Editing a minibinder against a bacterial DNA-binding protein

The starting design is a 92-residue minibinder set against a bacterial DNA-binding protein, or possibly one domain of it. Every structure and effect described here is computed, and none has been confirmed by experiment.

Target sequence: MNDKGGSILVAAFDAEFPYDYSAGRYASYFFKKLKEEKKIMGIRCPKCERVFVPPRPACGYCFVKNTDWVDLGDEGTLWGYTVVQFPFLDPLTGLERPIPYGYGFIELKGASSRLQHFVTAPDLNKLRIGMKMKAVFREERKGDLTDILYFQAMEE

Starting binder sequence: GTITMKMRREFAERLVRLLEEFNRRHGEDGSFEIEVEVEDDDDDDTVTVEVTLSVANGELPESAKSALLDQLDAVDEDGELFFLFEPFLASH

Computed backbone of the complex, before any changes:
């Protein structure tokens, strides 16, 4: 493991295990709050006040430990997306998602970074940058990112 | 395979920089190639980004995966681009 003060290790917490955060206290807290309270938590840098989601132990701009957890709510805006037209299995669940489906970047209110997740609308052809999005949660949550089923376009 | 994404311009600039750096470091091994094309949309602040990954043996080498993760960690101050590559990296 890298001897970089532990913060980069947690931030890079093993990409091959994005939903298994047993080695990362920050990831464990994030998923516990998601599972138990339906809260999407970010973490704030005490120096520049940037709020990171997914949570990072250290601020890459200020080089200090992030310390304050923030409830980001369940609404944000669409910053990027793709519509996937070919099937592939989710490597963590082994399940196939019906095509077509949306995948995108959501800026939650109060966050300084974006969360990647599935996105949907009644008509995927009407997805557009800047669209308001709301998280839809699984009823019986497991403590991983699939506890958010998708972000849904908020019709106006 | 090719992934087409619509993005805010400023967000796309970060993605393109990362992917071009990755390709420069690892594309010379001949085991894979990442092509990135950007086209302006009718909306001034929106671009379309096309990313094509071509892999000689159908799998991205473990050394290239590790190098990408290290490069992401070194340049991604927000920690958000890390998850962009999970579907690519986990597809084999």
């Amino acid at each position: 493991m890298n001897d970089k003060g532990g913060s980069i290790l947690v931030a890079a917490f093993d990409a091959e295990f994005p939903y298994d955060y047993s080695a990362g206290r920050y990831a464990s807290y994030f998923f516990k709050k998601l599972k138990e309270e339906k809260k999407i938590m970010g973490i704030r840098c005490p120096k520049c006040e940037r709020v990171f989601v997914p949570p990072r132990p250290a601020c890459g701009y200020c080089f200090v430990k992030n310390t304050d957890w923030v409830d980001l709510g369940d609404e944000g805006t669409l910053w990027g997306y793709t519509v996937v037209q070919f099937p592939f299995l989710d490597p963590l669940t082994g399940l196939e998602r019906p095509i077509p489906y949306g995948y995108g970047f959501i800026e939650l209110k109060g966050a300084s970074s974006r969360l990647q997740h599935f996105v949907t609308a009644p008509d995927l052809n009407k997805l557009r940058i800047g669209m308001k999005m709301k998280a839809v949660f699984r009823e019986e949550r497991k403590g991983d990112l699939t506890d958010i089923l998708y972000f849904q376009a908020m019709e106006e | 395979g090719t992934i087409t994404m619509k993005m805010r311009r400023e967000f796309a600039e970060r993605l393109v920089r990362l992917l071009e750096e990755f390709n420069r470091r690892h594309g010379e091994d001949g085991s894979f190639e990442i092509e990135v094309e950007v086209e302006d949309d009718d909306d001034d602040d929106t671009v379309t980004v096309e990313v094509t990954l071509s892999v000689a043996n159908g799998e991205l080498p473990e050394s290239a995966k590790s190098a990408l993760l290290d490069q992401l960690d070194a340049v991604d101050e927000d920690g958000e681009l890390f998850f962009l590559f999970e579907p690519f990296l986990a597809s084999h």

The binder's first strand runs along a target strand, with binder T4, K6 and R8 making backbone hydrogen bonds to target T82, Y81 and W79. Binder F11 rests on target W79 and F105. An acidic binder loop carrying E77, D78 and E80 meets target G60, Y61 and R114, and the helix after it reaches target A15, P18 and Q116.

Each round edits the best design so far and is compared with it. Edits carry forward only where stated. Residues belong to the binder unless marked as the target's.

1. Problem: F11 packs on target W79 and F105, E86 lies against target A15, and A90 has no steady contact. What follows from F to P at position 11, E to F at 86 and A to I at 90? Solution: The variant is predicted to bind worse, and the model cannot place it with confidence. Proline removes an aromatic contact and may disturb the first helix, though the other edits could also contribute.

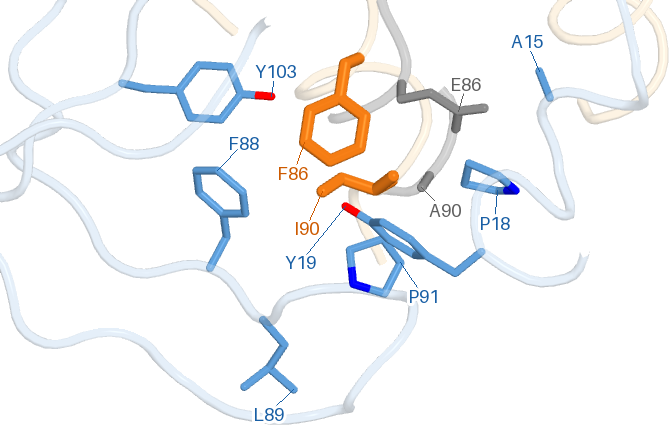
E to F at 86 and A to I at 90 are overlaid on the earlier pose near target A15, P18 and F88, with old side chains gray, new ones orange and target residues blue. Each close-up shows one of several predicted models, with close polar atoms joined by dashes; the text goes by what most predictions agree on, which may be fewer bonds.

2. Problem: I3 has no lasting contact, while E77 lies on target G60 and Y61. How does the binder fare with I to L at position 3 and E to D at 77? Solution: Predicted affinity is far lower, and no reliable pose emerges. Aspartate keeps the charge but is one carbon shorter, so it may fail to reach those target residues.

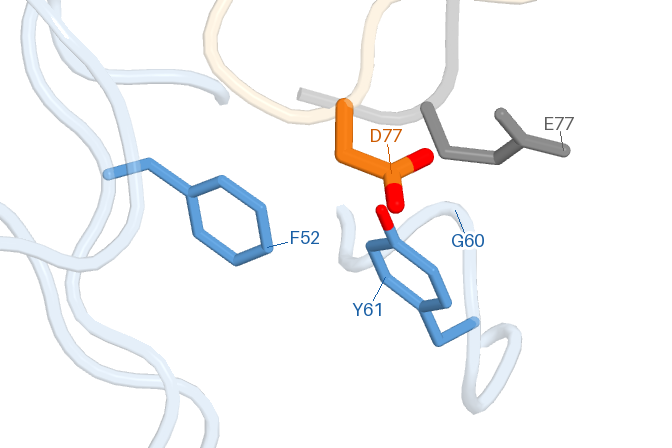
E to D at 77 is overlaid on the earlier pose beside target F52, G60 and Y61.

3. Problem: R8 pairs its backbone with target W79 and packs on target W79 and I129. G79 grazes target R56, and F83 contacts target P18, P54 and Q116. What comes of R to P at position 8, G to V at 79 and F to P at 83? Solution: This is a better predicted binder, and all three edits carry forward. The pose shifts. P8 keeps only its packing on target W79, P83 touches target Q116, and V79 settles on target W79 and F105. E77 gains a salt bridge to target R56, and D78 a backbone bond to target R114, while M5 and E10 lose packing. Valine's new greasy contact plausibly helps, but no edit is tested alone.

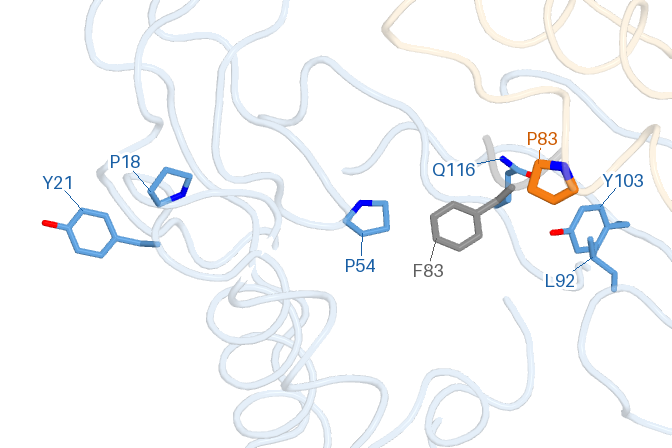
F to P at 83 is shown with target P18, P54, Y103 and Q116.

4. Problem: F11 rests on target W79, and the backbone of E80 bonds to target Q116. D78 hydrogen-bonds to target Y61 and the backbone of target R114, and packs on target S112 and S113. What happens with F to I at position 11, D to Q at 78 and E to Q at 80? Solution: The design is predicted to bind much worse, and its placement is uncertain. Losing two negative charges near target arginines may hurt, as may a beta-branched residue in the first helix.

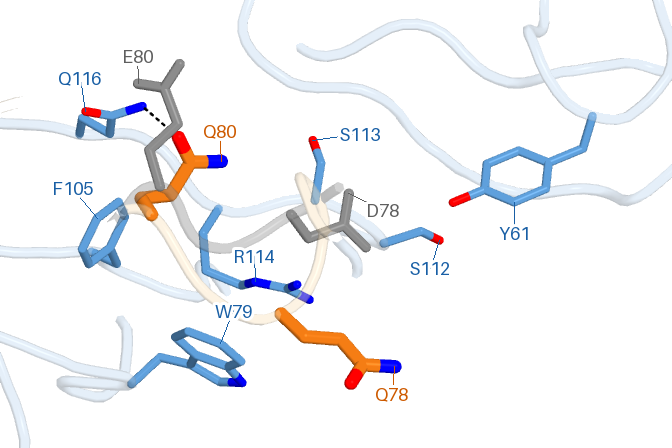
D to Q at 78 and E to Q at 80 appear with target Y61, S112, S113, R114 and Q116.

5. Problem: K6 pairs with target Y81 and touches target I129, D76 brushes target Y61, and D78 sits between target Y61 and R114. What is the effect of K to E at position 6, D to R at 76 and D to E at 78? Solution: The result is far inferior by the score, with no trustworthy pose. Both longer replacements for D78 have now accompanied large drops, suggesting a tight site, although the two charge reversals could also be responsible.

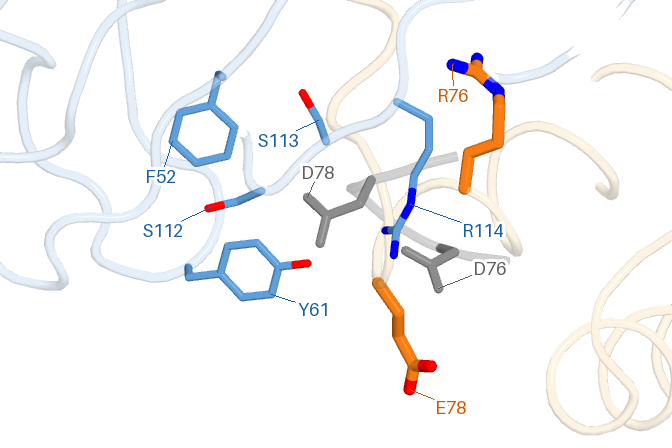
D to R at 76 and D to E at 78 are overlaid on the earlier pose near target Y61, S112, S113 and R114.

6. Problem: I3 grazes target T82, and F82 has no steady partner. E77 packs on target Y61 and holds target R56 by a backbone hydrogen bond and a salt bridge. Where do I to L at position 3, E to Q at 77 and F to H at 82 lead? Solution: Predicted affinity is higher, and this becomes the best design so far. Q77 gives up the salt bridge, keeps the backbone bond and packs on target G60 and Y61. L3 and H82 only skim target T82 and A15, respectively. Length may matter more than charge at 77, and leucine at 3 now seems an unlikely cause of the drop in round 2.

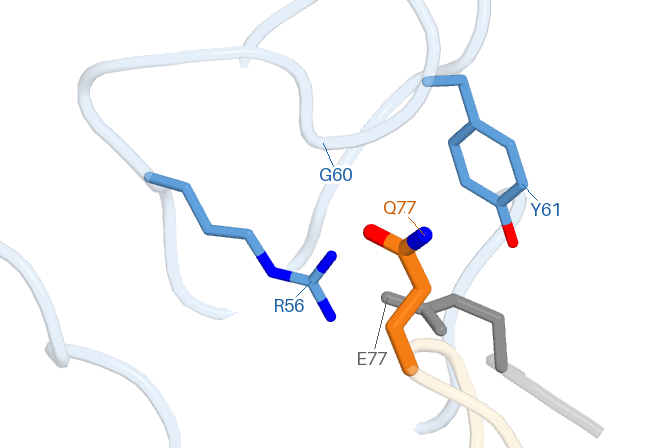
E to Q at 77 is shown with target R56, G60 and Y61.

7. Problem: The backbone of T4 bonds to target T82, and F11 lies on target W79. E80 forms a salt bridge with target R56 and a backbone bond to target Q116, but presses against the like-charged target E16. What do T to L at position 4, F to I at 11 and E to R at 80 bring? Solution: The variant is a much poorer predicted binder. L4 loses the hydrogen bond, I11 loses steady contact, and R80 retains only the backbone bond. Each edit removes an interaction, so all three may contribute.

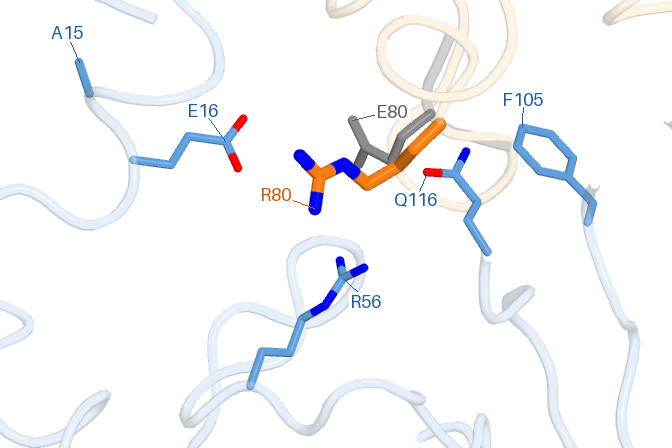
E to R at 80 appears with target A15, E16, R56 and Q116.

8. Problem: F11 contacts target W79, while Q77 engages target R56, G60 and Y61. How do F to L at position 11 and Q to D at 77 play out? Solution: Predicted affinity is much lower. L11 still reaches target W79, but D77 has no steady contact. The D78 bond to target R114 and the E80 salt bridge vanish, while the last helix trades contact with target Q116 for target F88, Y103 and F105. Together with round 2, this suggests that aspartate at 77 loosens the loop.

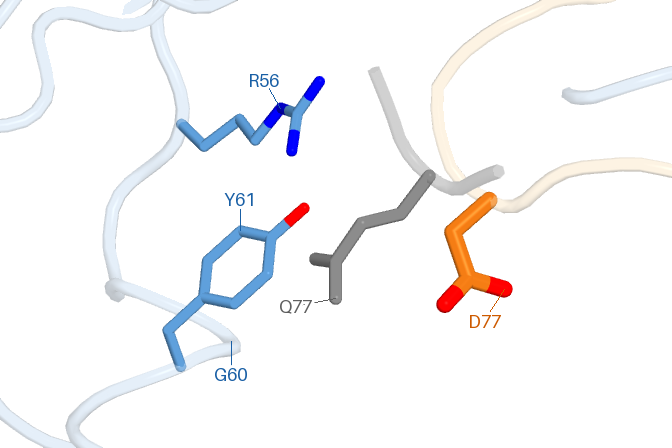
Q to D at 77 is shown beside target R56, G60 and Y61.

9. Problem: T46 touches target I129, Q77 lies on target G60 and Y61, and P83 nestles against target A11, A12, A15 and Q116. What results from T to V at position 46, Q to P at 77 and P to F at 83? Solution: The design is predicted to bind worse. V46 keeps its contact. P77 keeps only the backbone bond to target R56, and F83 touches only target Q116. The lost packing at either site could explain the decline.

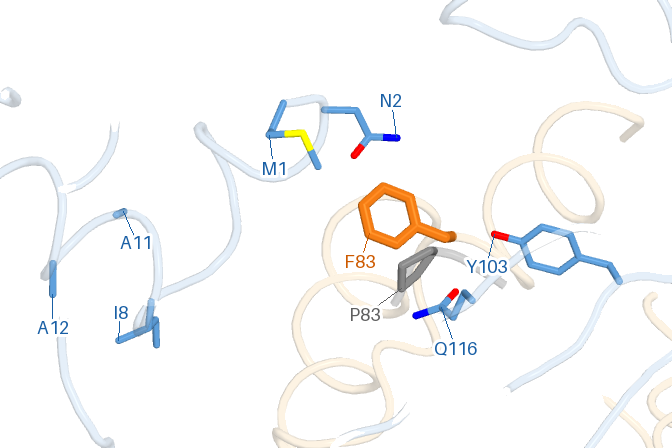
P to F at 83 appears with target I8, A11, A12, Y103 and Q116.

10. Problem: V79 packs on target W79 and F105, and E86 just reaches target A11. What about V to L at position 79 and E to Q at 86? Solution: This variant is inferior by the score. L79 meets the same aromatic rings, and Q86 has no steady contact. P83 and L84 gain packing, but Q77 and D78 lose their backbone bonds to target R56 and R114. The larger leucine may push the loop out of position.

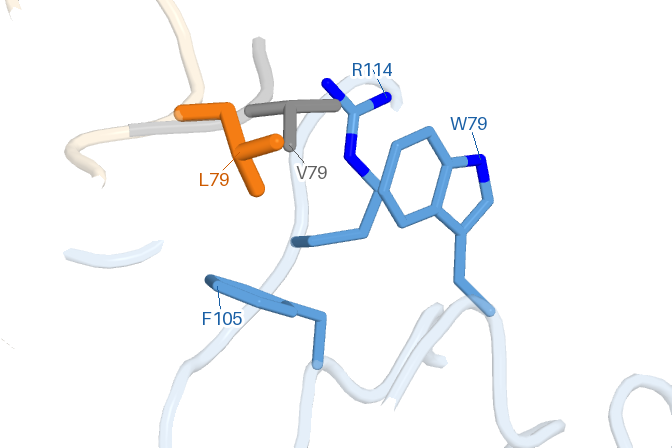
V to L at 79 is shown with target W79, F105 and R114.

11. Problem: E80 sits between target E16 and R56 with its backbone bonded to target Q116, and P87 packs on target I8 and F88. What changes with E to D at position 80 and P to A at 87? Solution: The design is predicted to bind better, and both edits are kept. D80 retains the backbone bond, losing both the salt bridge and the close approach to target E16. A87 touches only lightly, but L81 now packs on target F105 and S91 on target F86. Less charge repulsion, a more regular helix without that proline, or both may be at work.

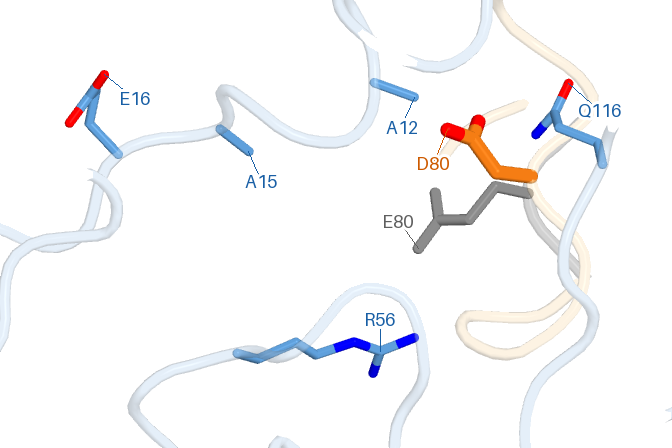
E to D at 80 appears with target A15, E16, R56 and Q116.

12. Problem: F11 lies on target W79, and Q77 meets target R56, G60 and Y61. How does the binder respond to F to M at position 11 and Q to E at 77? Solution: Predicted affinity is about the same, so neither edit is kept. M11 preserves the packing, and E77 keeps glutamine's contacts while adding a salt bridge to target R56. That bridge seems to add little, unless the two edits offset each other.

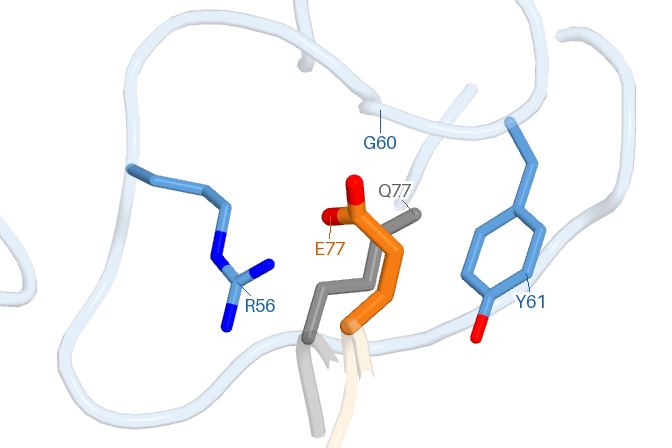
Q to E at 77 is shown with target R56, G60 and Y61.

13. Problem: T4 bonds through its backbone to target T82, F11 covers target W79, and R17 has no steady contact. What follows from T to D at position 4, F to M at 11 and R to A at 17? Solution: The variant is roughly level by the score and is set aside. D4 keeps the bond, M11 keeps the packing, and A17 makes no lasting contact. A87 gains packing on target I8 as L3 leaves target F86. Flexible methionine again appears able to stand in for phenylalanine.

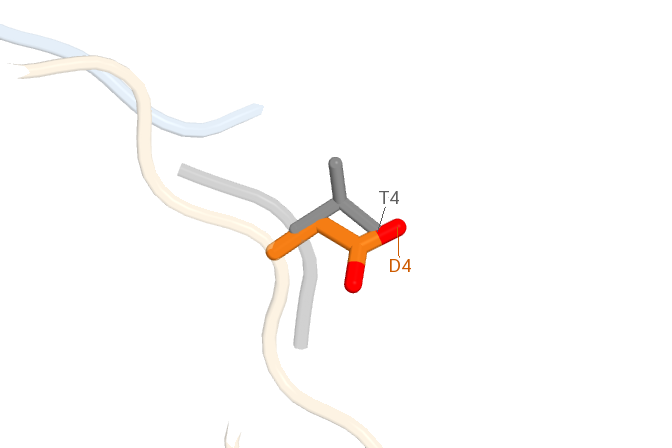
T to D at 4 is shown, with no target residue near enough to draw.

14. Problem: M5 grazes target Y81 and T82, and M7 grazes target W79 and I129. What comes of M to T at position 5 and M to L at 7? Solution: It is predicted to bind about equally well, and the best design so far stands. L7 stays peripheral. T5 gains a hydrogen bond to target T82 as T4 loses one, and D80 adds a bond to target Q116 as K6 leaves target I129. These exchanges may simply balance.

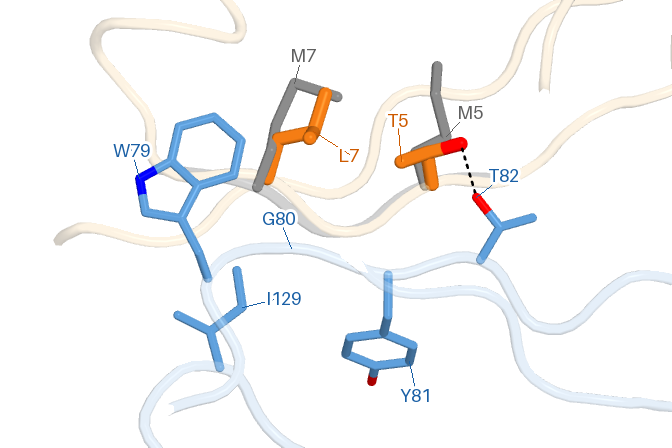
M to T at 5 and M to L at 7 appear with target W79, G80, Y81, T82 and I129.

15. Problem: Q77 engages target R56, G60 and Y61, the backbone of D80 bonds to target Q116, and L84 packs on target T82. What happens with Q to N at position 77, D to F at 80 and L to N at 84? Solution: This is a far poorer predicted binder. N77 loses target G60, F80 presses on target E16, and N84 moves to target Y103. D78 loses its backbone bond to target R114. A shorter residue at 77, bulk at 80 and polarity at 84 could each unsettle the fit.

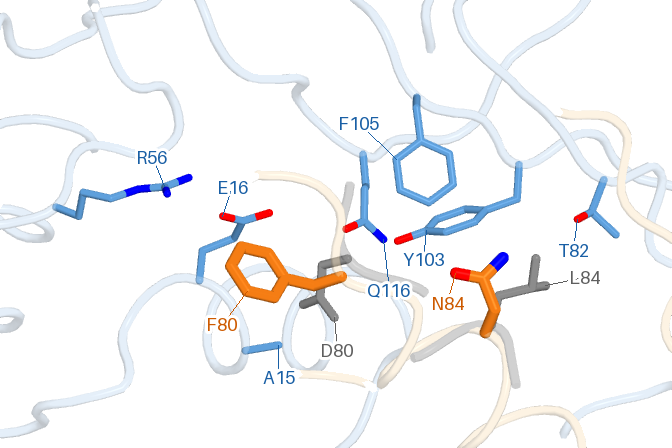
D to F at 80 and L to N at 84 are shown with target E16, R56, T82, Y103 and Q116.

The best design overall comes from round 11 and combines the edits of rounds 3, 6 and 11. It is predicted to bind far better than the start, with a confidently modelled interface.

Final binder sequence: GTLTMKMPREFAERLVRLLEEFNRRHGEDGSFEIEVEVEDDDDDDTVTVEVTLSVANGELPESAKSALLDQLDAVDQDVDLHPLFEAFLASH

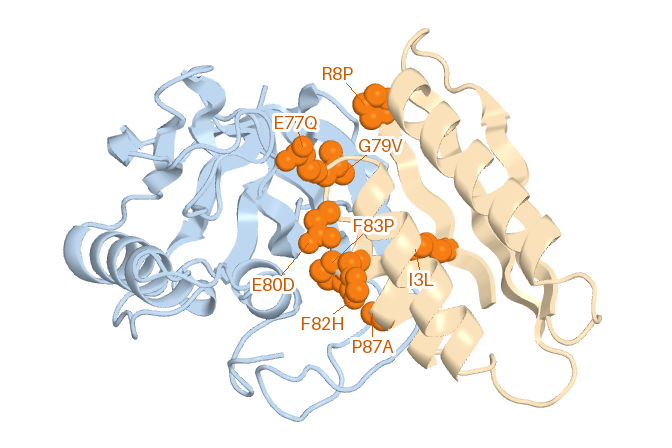
The whole final complex shows the target in pale blue and the binder in pale orange, with side chains that differ from the start as orange spheres.

Because edits always come in groups, the preferences of single positions are inferred. The predictions favor a binder whose first strand bonds to target Y81 and T82 through positions 6 and 4. They favor hydrophobic cover for target W79 and F105, supplied by P8, V79, L81 and phenylalanine or methionine at 11. Proline, isoleucine and leucine at 11 appear only in poorer predicted binders, as does leucine at 79.

In the loop, side-chain size seems to count for more than salt bridges. The predictions favor glutamine or glutamate at 77, long enough to lie on target G60 and Y61, over aspartate, asparagine or proline. They favor aspartate at 78, bonded to target Y61 and R114, and a short aspartate at 80 that stays clear of target E16 while its backbone holds target Q116. In the last helix they lean toward compact P83 and A87, with greasy L84 and F88 against target T82 and F86. The changes to avoid are longer residues at 78, bulky or positive ones at 80, and any that pull the backbone of D78 away from target R114.